The target was a DUF2188 domain-containing protein from Alphaproteobacteria.

Target sequence: MSTAGKQIVVEGHSFEIMTQQQGSTWSVEVVNSAKTAFAFDPTFKSEEDAIAHASDALQSTDINTYLG

Starting minibinder sequence: MLLLEKEAIVEDKNGEVYTVTVRRRDDGIRTYALGSNEPNRILDVERNVIRFMIKGFPFEAVIEDGEVRIYPIPEGNQ

Predicted complex (target, then binder):
């Protein structure tokens, strides 16, 4: 994957965490197996912060929020 | 490359108000809801239209003449 997309499995569902640098900040979105994107506010100071936030959201929220 | 960025205020059917940023880049359109603390679900992206959800409520943003208008999308009989 060109963005070093982090693949994560949560409750048996596969997601890809995609990041993009936008000037001095980073954006992140989560893409589910159906290719639906979920776009977080692009406020992160580093790629690692963006990935951590998206990973935590997937693990701390009802997973059905991110399916479909 | 960022081509357009506009903010608009929307209200869901429960009366909750969001400031929505619509960002058009050369590789697509995305929306962000300030203060929702949840990512927007991107439903569909067309040339000048993006359909998305904020916390389960669907909206459509239309970009026309450098302006952005955002409308709620009817869900069944609303």
């Amino acid at each position: 994957m060109s963005t070093a997309g982090k693949q994560i499995v949560v409750e048996g569902h596969s997601f890809e965490i995609m990041t993009q640098q936008q000037g001095s900040t980073w954006s992140v979105e989560v893409v589910n197996s159906a290719k639906t994107a979920f776009a977080f506010d692009p406020t992160f100071k580093s790629e690692e912060d963006a990935i951590a936030h998206a990973s935590d959201a997937l693990q701390s929220t009802d997973i059905n929020t991110y399916l479909g | 490359m960022l081509l357009l960025e506009k903010e608009a205020i929307v209200e869901d059917k429960n009366g909750e108000v969001y400031t929505v940023t619509v960002r058009r880049r050369d590789d697509g359109i995305r929306t962000y809801a300030l203060g929702s603390n949840e990512p927007n679900r991107i439903l569909d992206v067309e040339r000048n239209v993006i359909r998305f959800m904020i916390k389960g409520f669907p909206f459509e943003a239309v970009i026309e003449d450098g302006e952005v208008r955002i409308y709620p999308i009817p869900e069944g009989n609303q």

All structures and effects described here are predictions from a structural model, plausible but never verified by measurement.

With N40I, the modelled complex seemed more loosely bound than the starting design. Asn40, on the binder's fourth strand, had paired its backbone with that of target Ala39, whereas the variant could not be placed reliably on the target. Isoleucine offers the same backbone groups, which suggests that the difficulty lay in its nonpolar side chain.

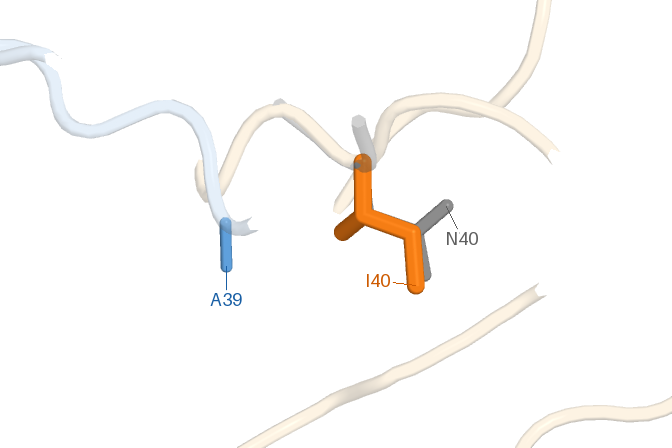
N40I overlaid on the earlier pose near target Ala39, with the old side chain in gray, the new one in orange and the target in blue. These views use one predicted model apiece and draw its polar contacts as dashes; the discussion ignores those that don't recur across predictions.

In the V10I variant, the predicted interaction with the target was greatly weakened. Val10, on the binder's first strand, had no steady contact with the target, yet adding a methylene group left the binding mode uncertain. The contacts did not explain this result.

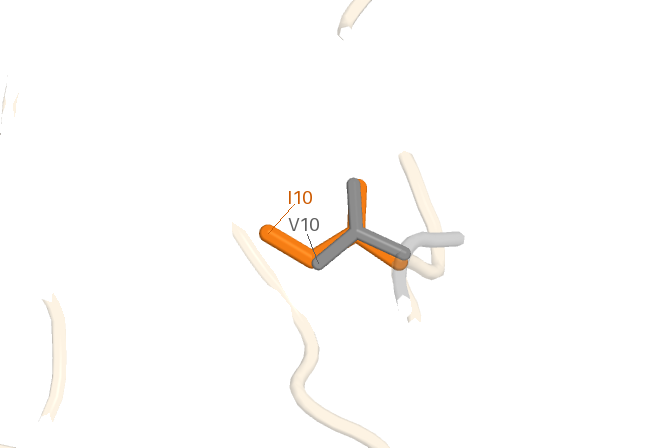
V10I overlaid on the earlier pose, with no target residue close enough to draw.

Consider R41Y, which was predicted to worsen binding sharply. Arg41, on the binder's fourth strand, had rested against target Thr36 and Phe38 while hydrogen bonding to the backbone of target Leu67. No dependable arrangement emerged with tyrosine, perhaps because a rigid ring could not reproduce the combination of a flexible stem and a distant hydrogen bond donor.

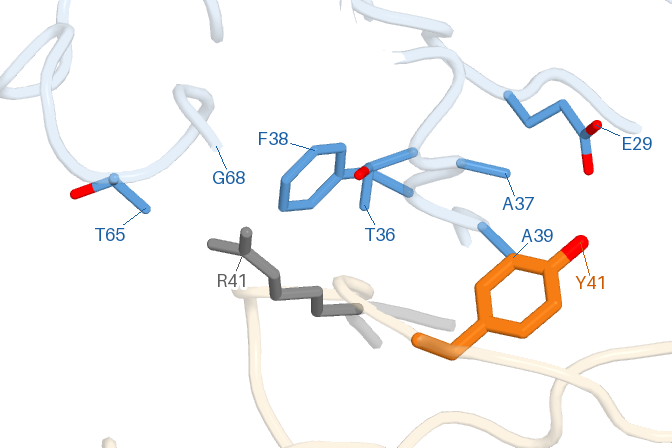
R41Y overlaid on the earlier pose, among target residues including Thr36, Phe38 and Gly68.

With L34I, the complex seemed about as tightly bound in the model. Leu34, in a binder loop, had only grazed target Asp41. Isoleucine made no lasting contact and the binder shifted, so that light touch probably contributed little. The starting design remained the best so far.

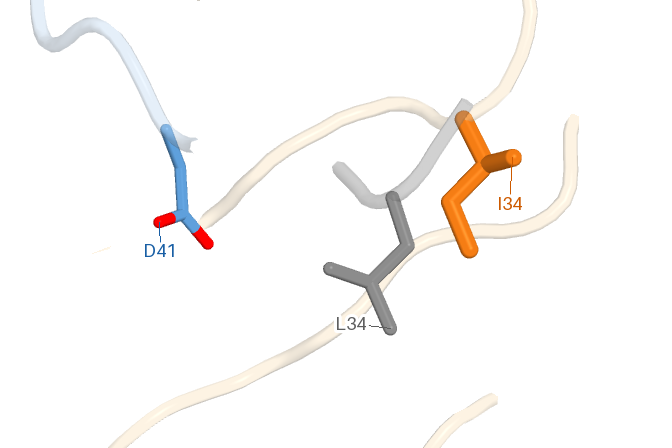
L34I beside target Asp41.

In the Y32A variant, the computed interaction was much weaker. The ring of Tyr32, on the binder's third strand, had lain across target Ala39, Phe40, Asp41 and Pro42. With alanine, the binder had no well-defined position, presumably because a methyl group could not cover the same broad surface.

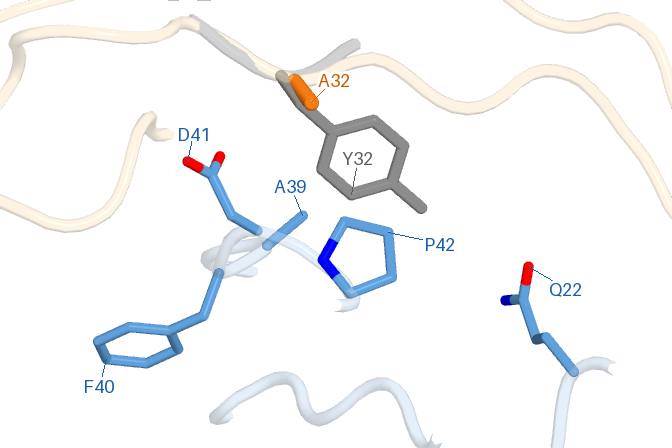
Y32A overlaid on the earlier pose, with target Gln22 and Ala39 through Pro42.

Consider G28R, which improved predicted binding. Gly28, on the binder's third strand, had made no steady contact, but arginine formed a salt bridge with target Glu29 as the binder shifted. That carboxylate had already paired with binder Arg30 in the starting design, and it apparently accommodated more positive charge nearby. This variant became the best design so far.

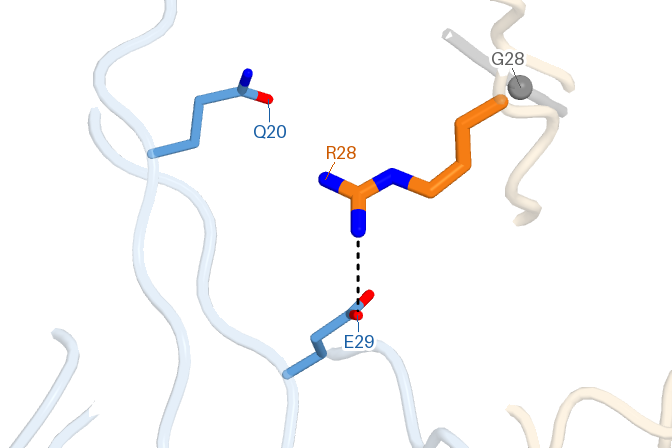
G28R with target Gln20 and Glu29.

With G35P added to that design, the modelled complex seemed far more loosely bound. The backbone of Gly35, in a binder loop, had hydrogen bonded to target Asp41, and the variant lacked a credible placement. Proline has no amide hydrogen and restricts backbone geometry, either of which could have disrupted this contact.

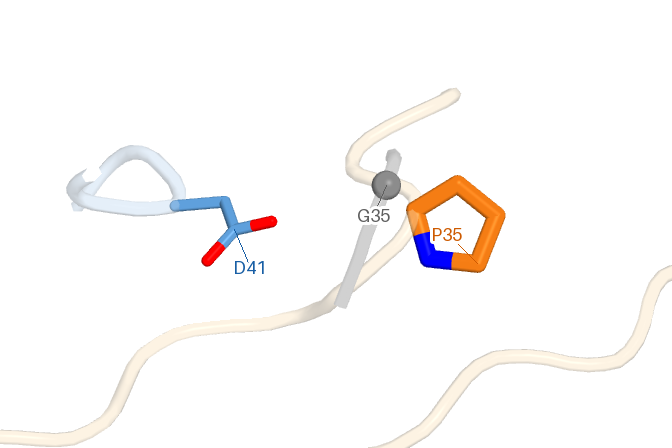
G35P overlaid on the earlier pose near target Asp41.

In the N40T variant, the predicted interaction was strengthened. Threonine retained the backbone pairing with target Ala39, while neighbouring binder Pro39 lost its packing against that residue, so the contacts showed no obvious gain. One possibility is that threonine, which favors strands, supported the pairing while keeping the position polar. N40T was carried forward with G28R.

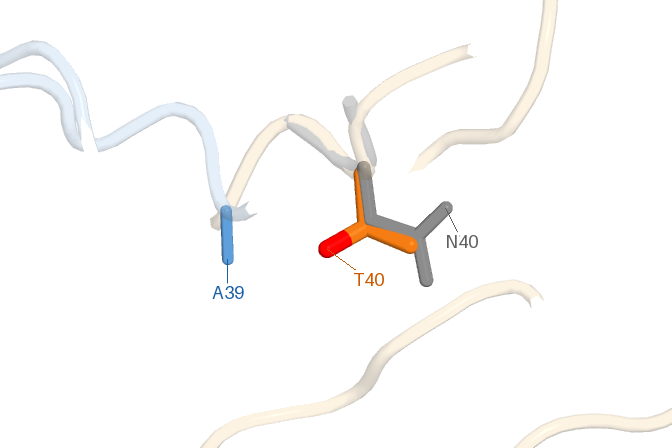
N40T beside target Ala39.

Consider R23Y, which made computed binding much worse. Arg23, on the binder's second strand, had hydrogen bonded to target Gln22. Tyrosine instead lay against target Gln22, Ser27 and Pro42, with the binder in a different pose. The new packing seemingly did not compensate for giving up the polar contact and the earlier arrangement.

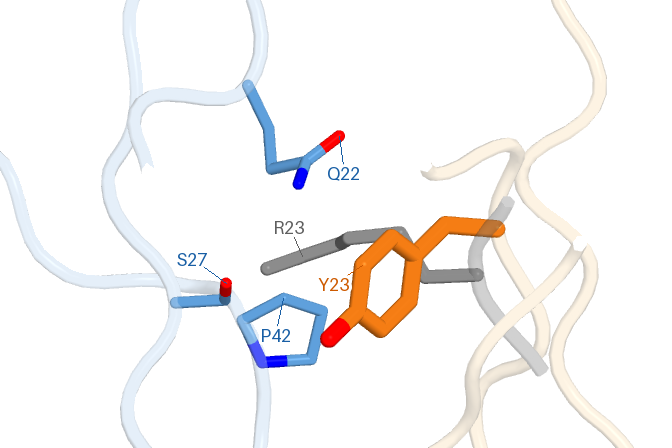
R23Y with target Gln22, Ser27 and Pro42, the earlier binder overlaid on the new pose.

With T40V, the complex seemed far more loosely bound in the prediction. Binder Thr40 had paired with the backbone of target Ala39, but valine gave no reliable binding mode. Valine has nearly the shape of threonine, with a methyl in place of the hydroxyl. Taken with the isoleucine result, this implied that a branched, strand-favoring side chain was insufficient here without a polar group.

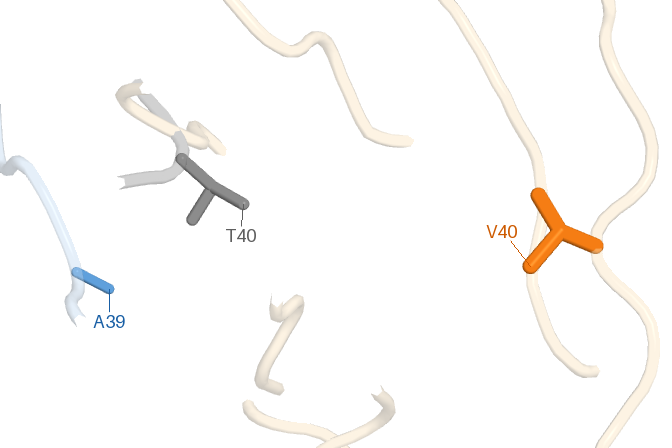
T40V overlaid on the earlier pose near target Ala39.

In the R41Y variant, now made alongside G28R and N40T, the modelled interaction was weakened. Tyrosine kept the packing against target Thr36 and Phe38 and touched target Gly68, but arginine's hydrogen bonds to the target backbone at Leu67 and Gly68 disappeared. Binder Ile42 also lost its backbone pairing and packing with target Ala37. The ring thus appeared both to loosen the hold on the target's C-terminus and to disturb the adjoining strand.

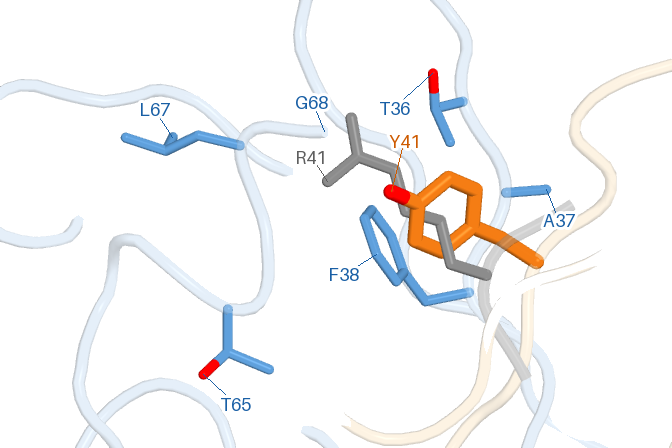
R41Y among target residues including Thr36, Ala37, Phe38, Leu67 and Gly68.

Consider R41A, which was expected to worsen binding severely. The variant had no trustworthy position on the target. Alanine was probably too short either to cover target Thr36 and Phe38, as tyrosine had in the same background, or to reach the target's C-terminal backbone, as arginine had.

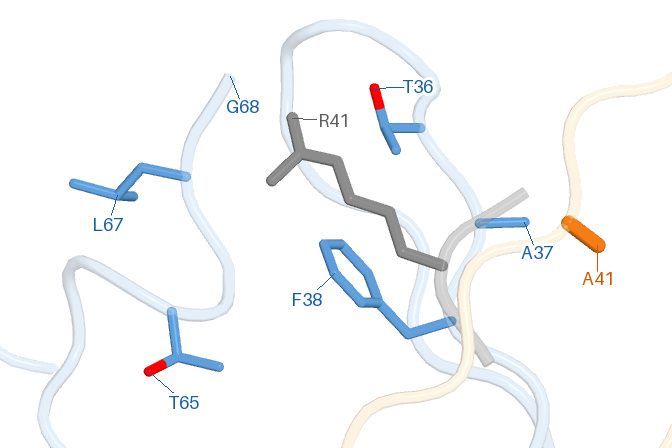
R41A overlaid on the earlier pose, with target residues including Thr36, Phe38, Leu67 and Gly68.

With R28N, the predicted complex seemed much more loosely bound. The binder's placement became uncertain, consistent with a short, neutral amide being unable to replace the salt bridge to target Glu29. Lost charge may not have been the whole explanation, since the starting design had adopted a defined pose with glycine here.

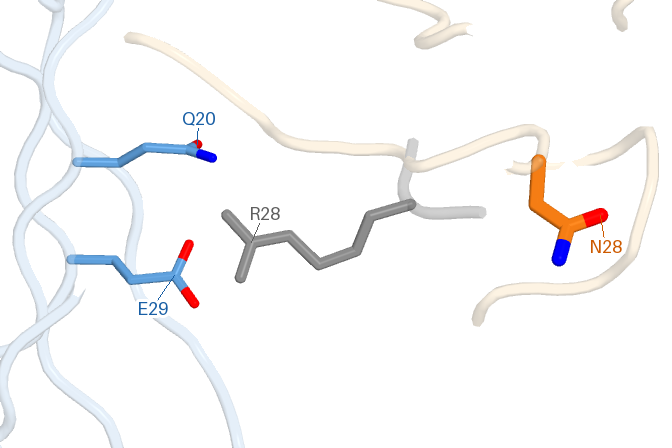
R28N overlaid on the earlier pose near target Gln20 and Glu29.

In the P39V variant, the computed interaction was greatly weakened. Pro39, in the loop before the binder's fourth strand, had nestled against target Phe38, Phe40 and Tyr66, whereas valine yielded no convincing arrangement. Both side chains are nonpolar, so proline's fit against the aromatic rings, or its restraint of the loop, probably mattered more than hydrophobicity alone.

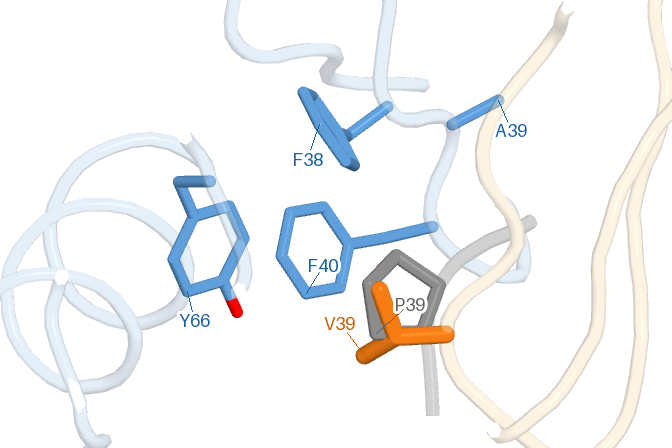
P39V overlaid on the earlier pose, with target Phe38, Ala39, Phe40 and Tyr66.

Consider T31A, which improved binding in the model. At this position on the binder's third strand, threonine and alanine alike only brushed target Ala39. The gains lay elsewhere: binder Arg30 now packed against target Glu29, and the side chain of binder Thr40 hydrogen bonded to the backbone of target Ala39. The smaller residue may have let its neighbours settle more closely. T31A joined the best design so far.

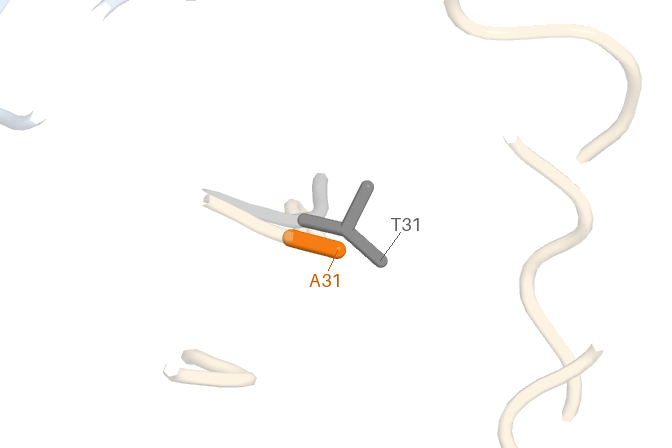
T31A, with no target residue close enough to draw.

With I42S, the modelled complex seemed far more loosely bound. Ile42, on the binder's fourth strand, had both packed against target Ala37 and paired with its backbone. Serine left the binding mode unresolved. Being small, polar and less inclined to form strands, it may have undermined the packing and the pairing together.

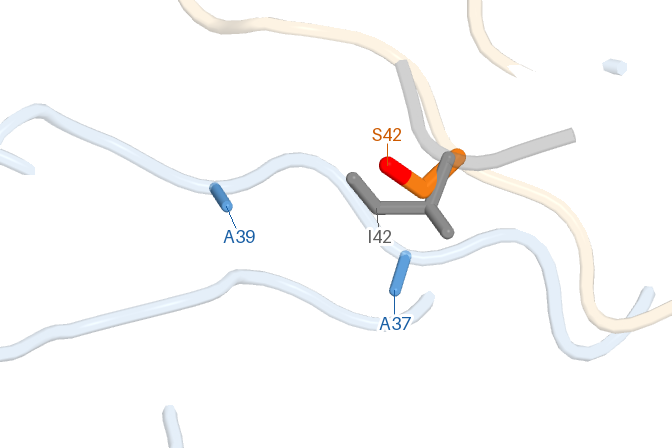
I42S with target Ala37 and Ala39.

In the Y32F variant, the predicted interaction was weakened. Phenylalanine covered the same stretch of the target as tyrosine, from Ala39 to Pro42, so the contacts did not account for the difference. The hydroxyl seemed to contribute something, although it had shown no hydrogen bond to the target.

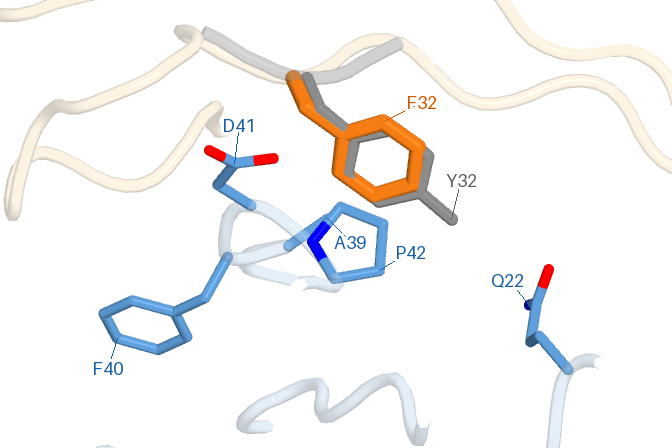
Y32F with target Gln22 and Ala39 through Pro42.

Consider T21L, which was predicted to improve binding. Thr21, on the binder's second strand, had made no steady contact, and leucine only lightly touched target Pro42. Elsewhere, binder Leu3 came to rest against target Gln22, and binder Arg25 exchanged its packing on that glutamine for hydrogen bonds to it and to the backbone of target Gln21. Binder Arg23 lost its hydrogen bond to target Gln22, and binder Arg30 its packing against target Glu29. The benefit plausibly came from this reorganization more than from leucine's own contact, and the substitution was kept.

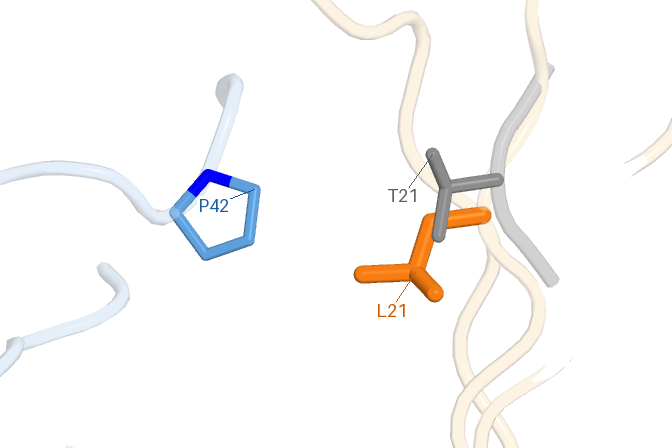
T21L beside target Pro42.

The best design overall was G28R/N40T/T31A/T21L. Its interface was modelled with confidence, and it was predicted to bind far better than the starting design.

Final sequence: MLLLEKEAIVEDKNGEVYTVLVRRRDDRIRAYALGSNEPTRILDVERNVIRFMIKGFPFEAVIEDGEVRIYPIPEGNQ

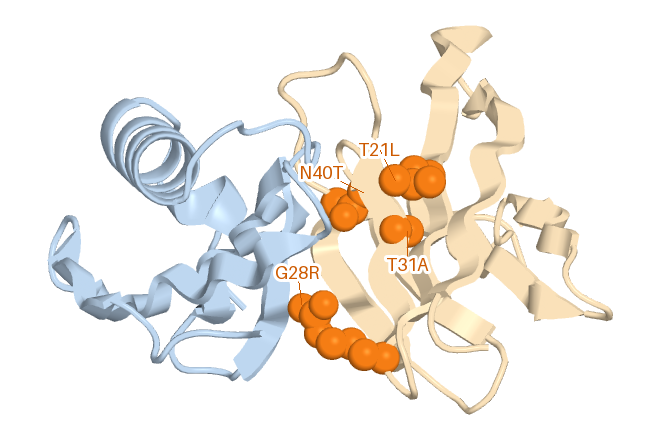
The whole final complex, with the target in pale blue, the binder in pale orange and the side chains that differ from the start as orange spheres.

Taken together, the predictions favored a binder whose fourth strand paired with the target backbone at Ala37 and Ala39. Along that binder strand, position 40 did best with threonine, whose hydroxyl could also reach the target backbone, and position 42 with nonpolar isoleucine. Between them, binder Arg41 covered target Thr36 and Phe38 and hydrogen bonded to the target's C-terminal residue. Binder Pro39 suited the aromatic patch of target Phe38, Phe40 and Tyr66, binder Tyr32 supplied a broad ring against target Ala39 and Pro42, and binder Gly35 offered its backbone to target Asp41.

At the polar part of the site, the predictions favored long, positively charged side chains, with binder Arg28 and Arg30 facing target Glu29, and binder Arg23 and Arg25 around target Gln22. Alanine at binder position 31 and leucine at 21 seemed to help indirectly. The binder substitutions predicted to be best avoided were isoleucine or valine at 40, tyrosine at 23 or 41, proline at 35, valine at 39, and the smaller side chains tried at 28, 32, 41 and 42. Even conservative changes could carry a predicted cost, whether at the interface, like Y32F, or away from it, like V10I.